Our target is an HTH LytTR-type domain-containing protein from Larkinella, and the sequence may cover just one domain of it: MESTLVTHLSGWGNYTRIHYADGKEKVVCRTLKRALAKTPFSHFIRIHRKTAVNPFFVARIRWPANAQAGSARCIIKGSASPGGQSLTVSRRRIALVRRQFDQYHHVADGHS

The starting binder is an antibody Fv, with its heavy and light chains each numbered sequentially: VH: QVQLVQSGAEVKKPGASVKVSCKASGYTFTNYFINWVRQAPGQGLEWMGLIFGGIGKTNYAQKLQGRVTMTTDTSTSTAYMELRSLRSDDTAVYYCARSAFGENFEYWGQGTLVTVSS VL: DIQMTQSPSSLSASVGDRVTITCKASQNIDESLGWYQQKPGKAPKRLIYSADFLDSGVPSRFSGSGSGTEFTLTISNLQPEDFATYYCQQSYSPSMTFGQGTKLEIK

Structure prediction before any mutation:
């Protein structure tokens, strides 16, 4: 399964919804955890209990002004929505997600 | 318009099986789940299980595991629920209901009364 | 399975009253909760989804609130047509269990 066209995954128990850049969706019978454990989705970053994103499709992350201002927002590149699609980063994952994207950018910069 | 139309009432004897149909229209059948819910006379709603229209995968209520089979026919946009080894306490109205991924049920069928009596 | 517990099991109220029905989940379900109204002989009708979003055509005297494990349905200015049984249901997992129901009787 080609992940270069996939923007993000949504989890629901033993089901995962695969979201494509063209707005199409596919449902598979796997937990989000199982989907992320193997290729082609093992490089996706889990930003919420029920959401993982393809870092290649992340336009930016909007951080809250302070810890009390709410959750971070992950903005997805895509043609389906004006201004991009906004996905919630759970509060307890913010520090980990920031670290993972920092490490990812270092690797990407080294190869581009 | 989304519509779910169920088969008619059934009367069965203990030990028999029943198969209720739910014909869907007004939406892309393969993109949604069909749920089955039953309600015994004077009792609450009991979720029985679901089937995903796209790939036919099922999740069943633990209580009914082994006695229920849910299937679909995508060419007719129809879902089926079969309950085997019927008992008198299976007497209920059986509903189908549509849900999207992770959502509650906006659209319900009209219900099918199944009576199990000796 | 996630257990959903409603309280009270039944209540009586007068036209014009404000009533509150509570639903508790056995684990965190975020906002993945719906409320249904059912009148005798009819299929359930969804009133509220995602804990606090009112379905189209539902009177504004109905409202929902809550997240996590505790949720409420509030009916303000109770009307005779609100006599019914009410159910909560979680959609957090594919095993979408219902609360046991609350029968609302008009005095």
């Amino acid at each position: 399964m080609e992940s270069t066209l996939v923007t993000h995954l949504s989890g629901w128990g033993n089901y995962t919804r695969i979201h494509y850049a063209d707005g199409k969706e596919k449902v598979v019978c796997r937990t989000l955890k199982r989907a992320l454990a193997k290729t082609p989705f093992s490089h996706f970053i889990r930003i919420h209990r029920k959401t993982a994103v393809n870092p290649f499709f992340v336009a930016r992350i909007r951080w809250p002004a302070n810890a009390q201002a709410g959750s971070a927002r992950c903005i997805i590149k895509g043609s389906a929505s004006p201004g991009g699609q906004s996905l919630t980063v759970s509060r307890r994952r913010i520090a980990l997600v920031r670290r993972q994207f920092d490490q990812y950018h270092h690797v990407a910069d080294g190869h581009s | 318009q989304v519509q779910l139309v169920q088969s008619g009432a059934e009367v069965k004897k203990p030990g028999a099986s029943v198969k209720v149909s739910c014909k869907a229209s007004g939406y892309t059948f393969t993109n949604y789940f069909i749920n089955w819910v039953r309600q015994a006379p004077g009792q609450g709603l009991e979720w029985m299980g679901l089937i995903f229209g796209g790939i036919g995968k099922t999740n069943y209520a633990q209580k009914l595991q082994g006695r229920v089979t849910m299937t679909t026919d995508t060419s007719t946009s129809t879902a089926y629920m079969e309950l085997r080894s019927l008992r008198s306490d299976d007497t209920a109205v059986y509903y189908c209901a549509r849900s999207a991924f992770g959502e509650n049920f906006e659209y319900w069928g009209q219900g099918t009364l199944v009576t199990v009596s000796s | 399975d996630i257990q959903m517990t409603q309280s009270p099991s039944s209540l009586s109220a007068s036209v014009g009253d404000r009533v509150t029905i509570t639903c508790k989940a056995s684990q965190n379900i975020d906002e993945s909760l719906g409320w249904y109204q059912q009148k005798p002989g009819k299929a359930p009708k969804r009133l509220i989804y995602s804990a606090d979003f009112l379905d189209s055509g539902v009177p504004s005297r109905f409202s929902g609130s809550g997240s996590g494990t505790e949720f409420t349905l509030t009916i303000s200015n109770l009307q005779p047509e609100d006599f019914a049984t009410y159910y909560c249901q979680q959609s957090y997992s594919p095993s979408m269990t219902f609360g046991q129901g609350t029968k609302l009787e008009i005095k």

All the structures here are computed, and every effect on binding is an estimate from those models that has not been tested by experiment.

We begin with heavy G102P, in CDR-H3. The complex with this variant is likely far looser than with the parent, our best design so far, which for now is the starting antibody. The glycine only grazes target W12, and with proline the model cannot place the antibody reliably. Next door, though, heavy F101 lies against target S10, G11, W12, Y15, T16, R17 and V27. Glycine allows backbone angles that proline's ring forbids, so the substitution may distort the loop that presents this phenylalanine. We keep the parent.

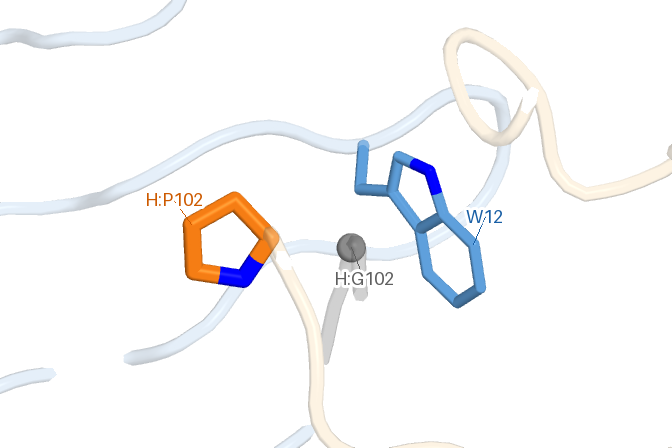
Heavy G102P is laid onto the parent's pose near target W12, with the old side chain in gray, the new one in orange and the target in blue. These views use one predicted model apiece and draw its polar contacts as dashes; some don't hold up in repeat predictions, and the text doesn't count them.

Now take light D30G, in CDR-L1. It is predicted to render the binder more potent at binding the target. The aspartate forms a salt bridge with target R49, while the glycine makes no lasting contact, so the contacts do not explain the gain. An exposed salt bridge can be worth little once both charges have paid for shedding water, but that is only a possibility here. This variant becomes the parent.

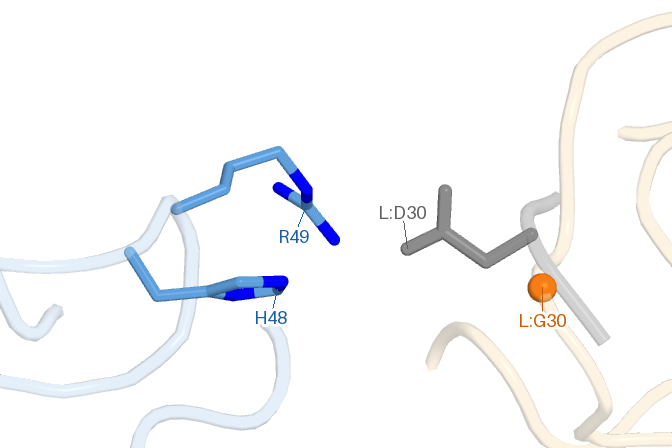
Light D30G is shown with target H48 and R49.

Next comes light S91A, in CDR-L3. Binding-wise, the variant is predicted to be essentially unchanged. Serine makes a backbone hydrogen bond to target W12, and alanine makes it too. Since that bond uses the main chain, the serine hydroxyl seems to be dispensable. With nothing gained, we stay with serine.

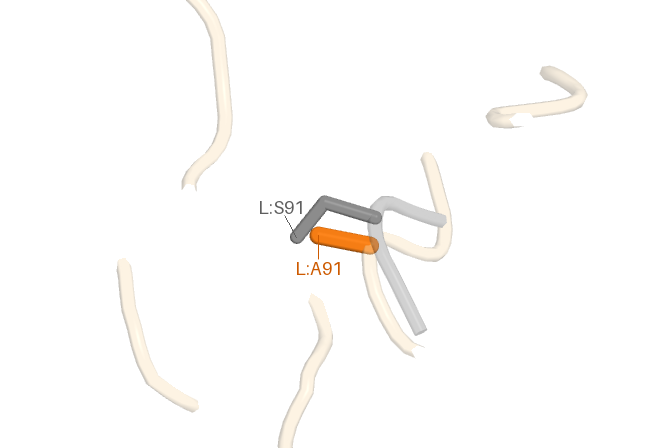
Light S91A is shown, with no target residue near enough to be drawn.

Here we combine heavy F52M with light P94F and M96S. In terms of predicted binding, this is a large step backward from the parent. Heavy F52, in CDR-H2, rests against target V27. In CDR-L3, light P94 meets target W12, G13 and Y15, and light M96 also lies against W12. The variant has no dependable docked structure, so we can only reason from what is removed. An aromatic ring becomes a flexible chain, a compact proline becomes bulky, and a hydrophobic methionine becomes small and polar. Any of these could spoil the fit, and we carry none forward.

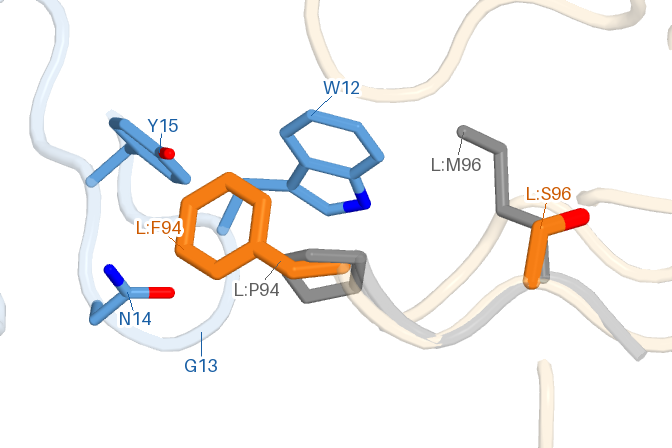
Light P94F and M96S are laid onto the parent's pose beside target W12, G13, N14 and Y15.

Let's turn to heavy K57W together with light Y92E. The pair likely makes the antibody a tighter binder than the parent. In CDR-H2, the lysine touches target Y15 and C29, and the tryptophan keeps both while reaching V27 and V28. A broad ring is a natural match for that largely nonpolar surface. In CDR-L3, the tyrosine lies against target R49 and K50, with a hydrogen bond to the arginine and a backbone hydrogen bond to the lysine. Glutamate trades these for salt bridges to both. Either substitution could be responsible, and both go into the new parent.

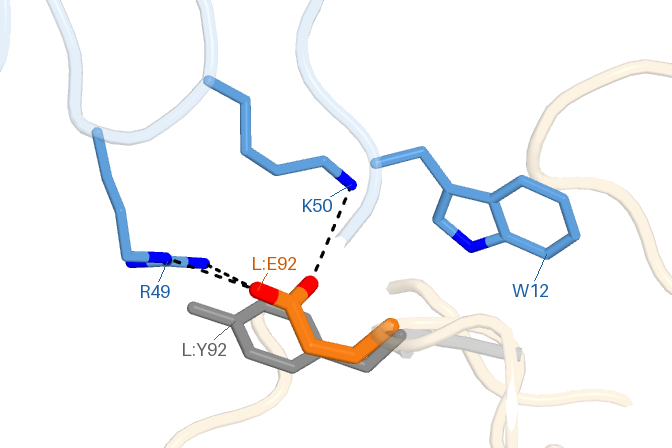
Light Y92E is shown with target W12, R49 and K50.

Now consider heavy L50I, N59D and G102D. This triple variant is predicted to be a much weaker binder of the target than its parent. In CDR-H2, leucine 50 touches both target W12 and Y15, whereas isoleucine, which branches closer to the backbone, reaches only W12. Aspartate 59 keeps the asparagine's hydrogen bonds to target N14 and Y15, and its packing against Y15. Aspartate 102 goes from the glycine's glancing contact to resting against W12, and adds a salt bridge to target K50.

So a new salt bridge does not guarantee a better design. The cost may lie in the lost packing, in placing charges beside aromatic rings, or in giving up the glycine, and we cannot separate these. The parent stands.

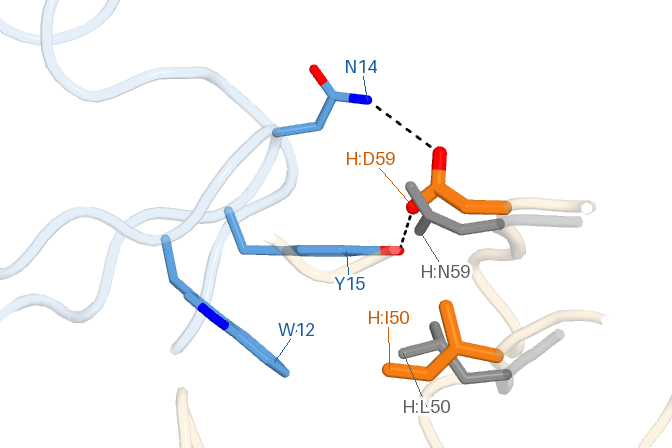
Heavy N59D and L50I are shown with target W12, N14 and Y15.

Back in CDR-L3, we try light S93K. The complex with this variant is likely looser than with the parent. The serine only brushes target W12, and the lysine brushes W12 and G13 without forming a firm interaction. Meanwhile its neighbor, light P94, loses its contact with G13. That small disturbance may account for the decline in this parent, and we keep the serine.

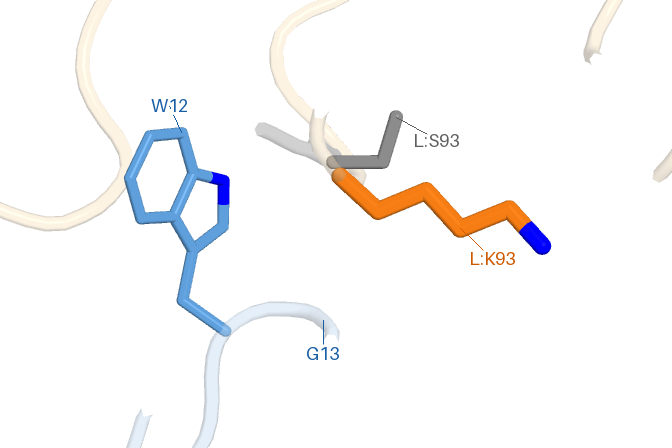
Light S93K is shown with target W12 and G13.

Our next variant has heavy F52W with light G30D and E92D. Together they are predicted to render the binder more potent at binding the target. Tryptophan 52 sits against target V27 as the phenylalanine did, but offers a larger ring. Aspartate 30 restores the starting residue and its salt bridge to target R49. Aspartate 92 keeps the glutamate's salt bridges to R49 and K50 and regains a backbone hydrogen bond to K50, perhaps because the shorter side chain lets the loop settle closer.

Notice that removing light D30 helped earlier, and now it returns in an improved design. Its value may depend on its neighbors, or the other substitutions may supply the gain. We adopt all three as the new parent.

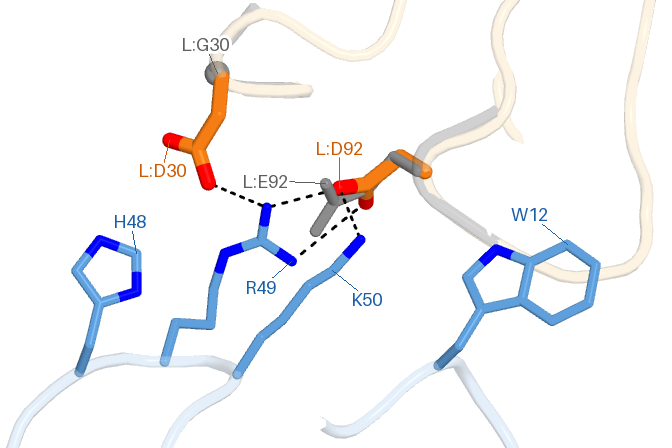
Light E92D and G30D are shown with target W12, H48, R49 and K50.

We go back to CDR-H3 for heavy G102L. Binding-wise, the variant is predicted to be severely impaired. The glycine hardly meets target W12, and with leucine no convincing binding arrangement emerges. Proline and leucine have now each fared badly alone, and aspartate did so in combination. Those are very different side chains, which suggests that the position needs glycine's small size or its backbone freedom. The glycine stays.

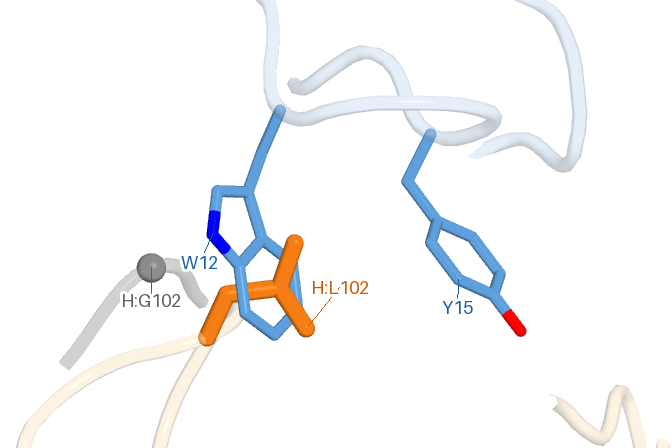
Heavy G102L is laid onto the parent's pose near target W12 and Y15.

Over in CDR-H1, we have heavy F33L. In terms of predicted binding, it is a major step backward from the parent. The phenylalanine presses against target W12 and Y15, while the leucine variant cannot be docked with any certainty. Leucine is still hydrophobic, but it is smaller and lacks a flat face. Because this is a single substitution, we can reasonably infer that the ring's size and shape matter against those two aromatics. We retain F33.

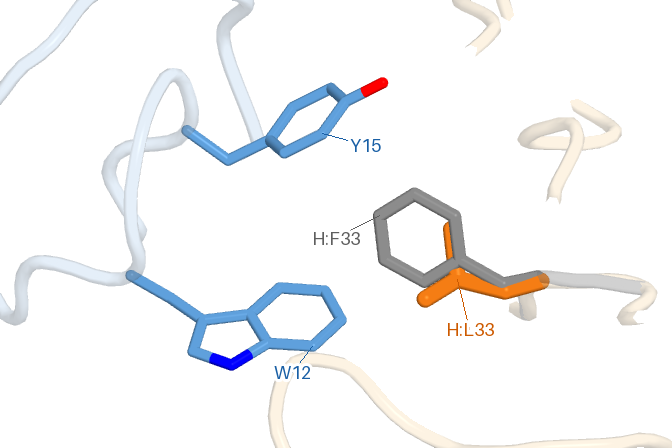
Heavy F33L is laid onto the parent's pose beside target W12 and Y15.

Now heavy G102P appears alongside light S32Y and D92Y. The combination likely makes the antibody a far looser binder than the parent, and the model gives no trustworthy complex. Light S32, in CDR-L1, only skims target K50, so tyrosine brings bulk to a spot that had little contact. Tyrosine at light 92 removes the charge that pairs with target R49 and K50. But the proline, next to target W12, was very damaging by itself in the starting design, so we learn little about either tyrosine. The parent is unchanged.

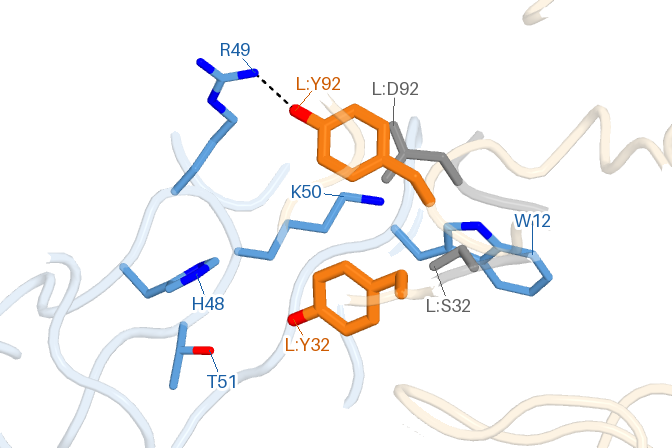
Light D92Y and S32Y are shown with target W12, H48, R49, K50 and T51.

We revisit light S91A in the current parent. The variant is predicted to be about an equally effective binder of the target. Once again, the backbone hydrogen bond to target W12 is present with either residue. Seeing this in two backgrounds strengthens the inference that the hydroxyl adds little. We leave the serine in place.

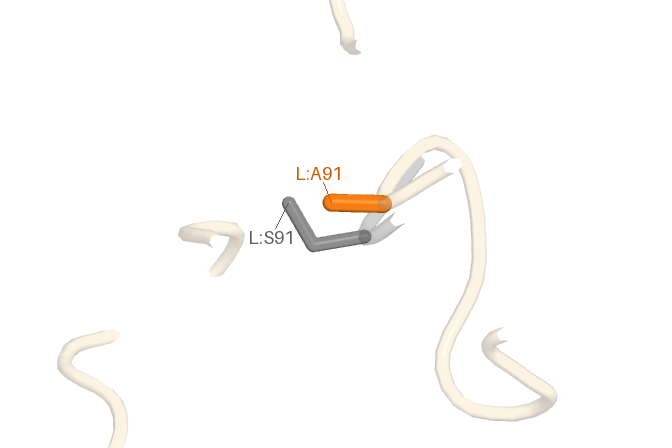
Light S91A is shown, with no target residue close enough to appear.

Then there is heavy W52L and F101L with light D92Y. The complex with this variant is likely far looser than with the parent, and its geometry is too uncertain to read contacts from. We lose the ring against target V27, the ring that spans target S10 through W12, Y15 through R17 and V27, and the charge facing R49 and K50. Given its reach, heavy F101 is a natural suspect, but it is not tested alone. We take none of these forward.

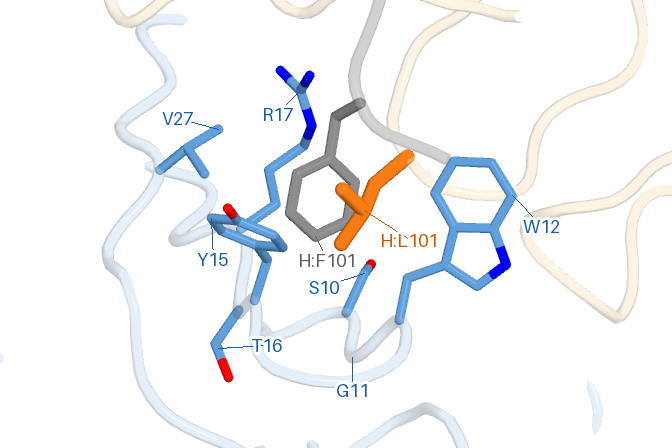
Heavy F101L is shown with target S10, G11, W12, Y15, T16, R17 and V27.

We also revisit light S93K. This time it is predicted to render the binder neither appreciably more nor less potent. As before, serine grazes target W12 and lysine grazes W12 and G13, but now light P94 keeps its contact with G13. That fits the idea that the earlier penalty came through the neighbor. Lysine helps in neither background, so serine remains.

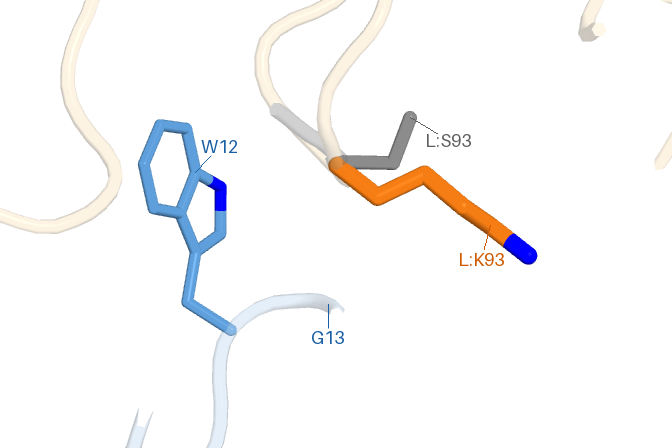
Light S93K is shown in the current parent with target W12 and G13.

Now take heavy W57V and N59M with light P94F. Binding-wise, this variant is predicted to be badly impaired, and the model finds no reliable way to seat it. Valine is probably too small to cover target Y15, V27, V28 and C29 as the tryptophan does. Methionine cannot reproduce the asparagine's side-chain hydrogen bonding at target N14 and Y15. Phenylalanine may crowd the spot where proline meets W12, G13 and Y15. Both variants containing light P94F fare very poorly, though neither isolates it. We keep the parent.

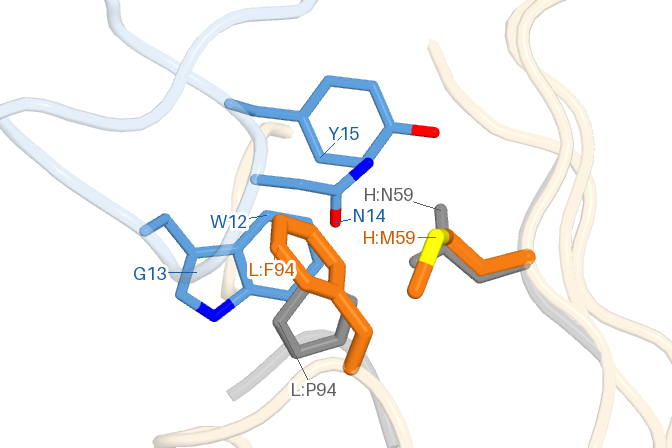
Light P94F and heavy N59M are laid onto the parent's pose beside target W12, G13, N14 and Y15.

That parent is our best design overall. It differs from the start by heavy F52W, heavy K57W and light Y92D, with light D30 removed and then restored. It is predicted to bind far better than the starting antibody, and its interface is modeled with confidence.

Here is its sequence: VH: QVQLVQSGAEVKKPGASVKVSCKASGYTFTNYFINWVRQAPGQGLEWMGLIWGGIGWTNYAQKLQGRVTMTTDTSTSTAYMELRSLRSDDTAVYYCARSAFGENFEYWGQGTLVTVSS VL: DIQMTQSPSSLSASVGDRVTITCKASQNIDESLGWYQQKPGKAPKRLIYSADFLDSGVPSRFSGSGSGTEFTLTISNLQPEDFATYYCQQSDSPSMTFGQGTKLEIK

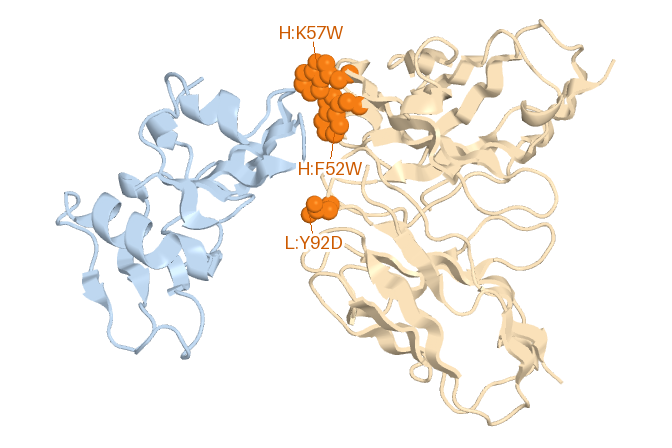
The whole final complex is shown with the target in pale blue, the binder in pale orange and the side chains that differ from the start as orange spheres.

So what does this target want? The predictions favor a close, hydrophobic fit around its strand residues W12 and Y15, supplied by heavy F33, L50 and F101 and light P94 and M96. The evidence for an aromatic ring is most direct at heavy 33. They also favor large aromatics at heavy 52 and 57, over target V27 and the stretch to C29, though those gains come only in combinations.

On the polar side, the favored design has heavy N59 hydrogen bonding to target N14 and Y15, and an acidic residue at light 92 facing R49 and K50 in a target loop. The case for aspartate at light 30 is mixed, and light 91 accepts serine or alanine because it works through its backbone.

The predictions argue against replacing heavy G102 or shrinking heavy F33, and offer no reason to put lysine at light 93. More tentatively, they discourage shrinking the other contacting aromatics or adding bulk at light 94.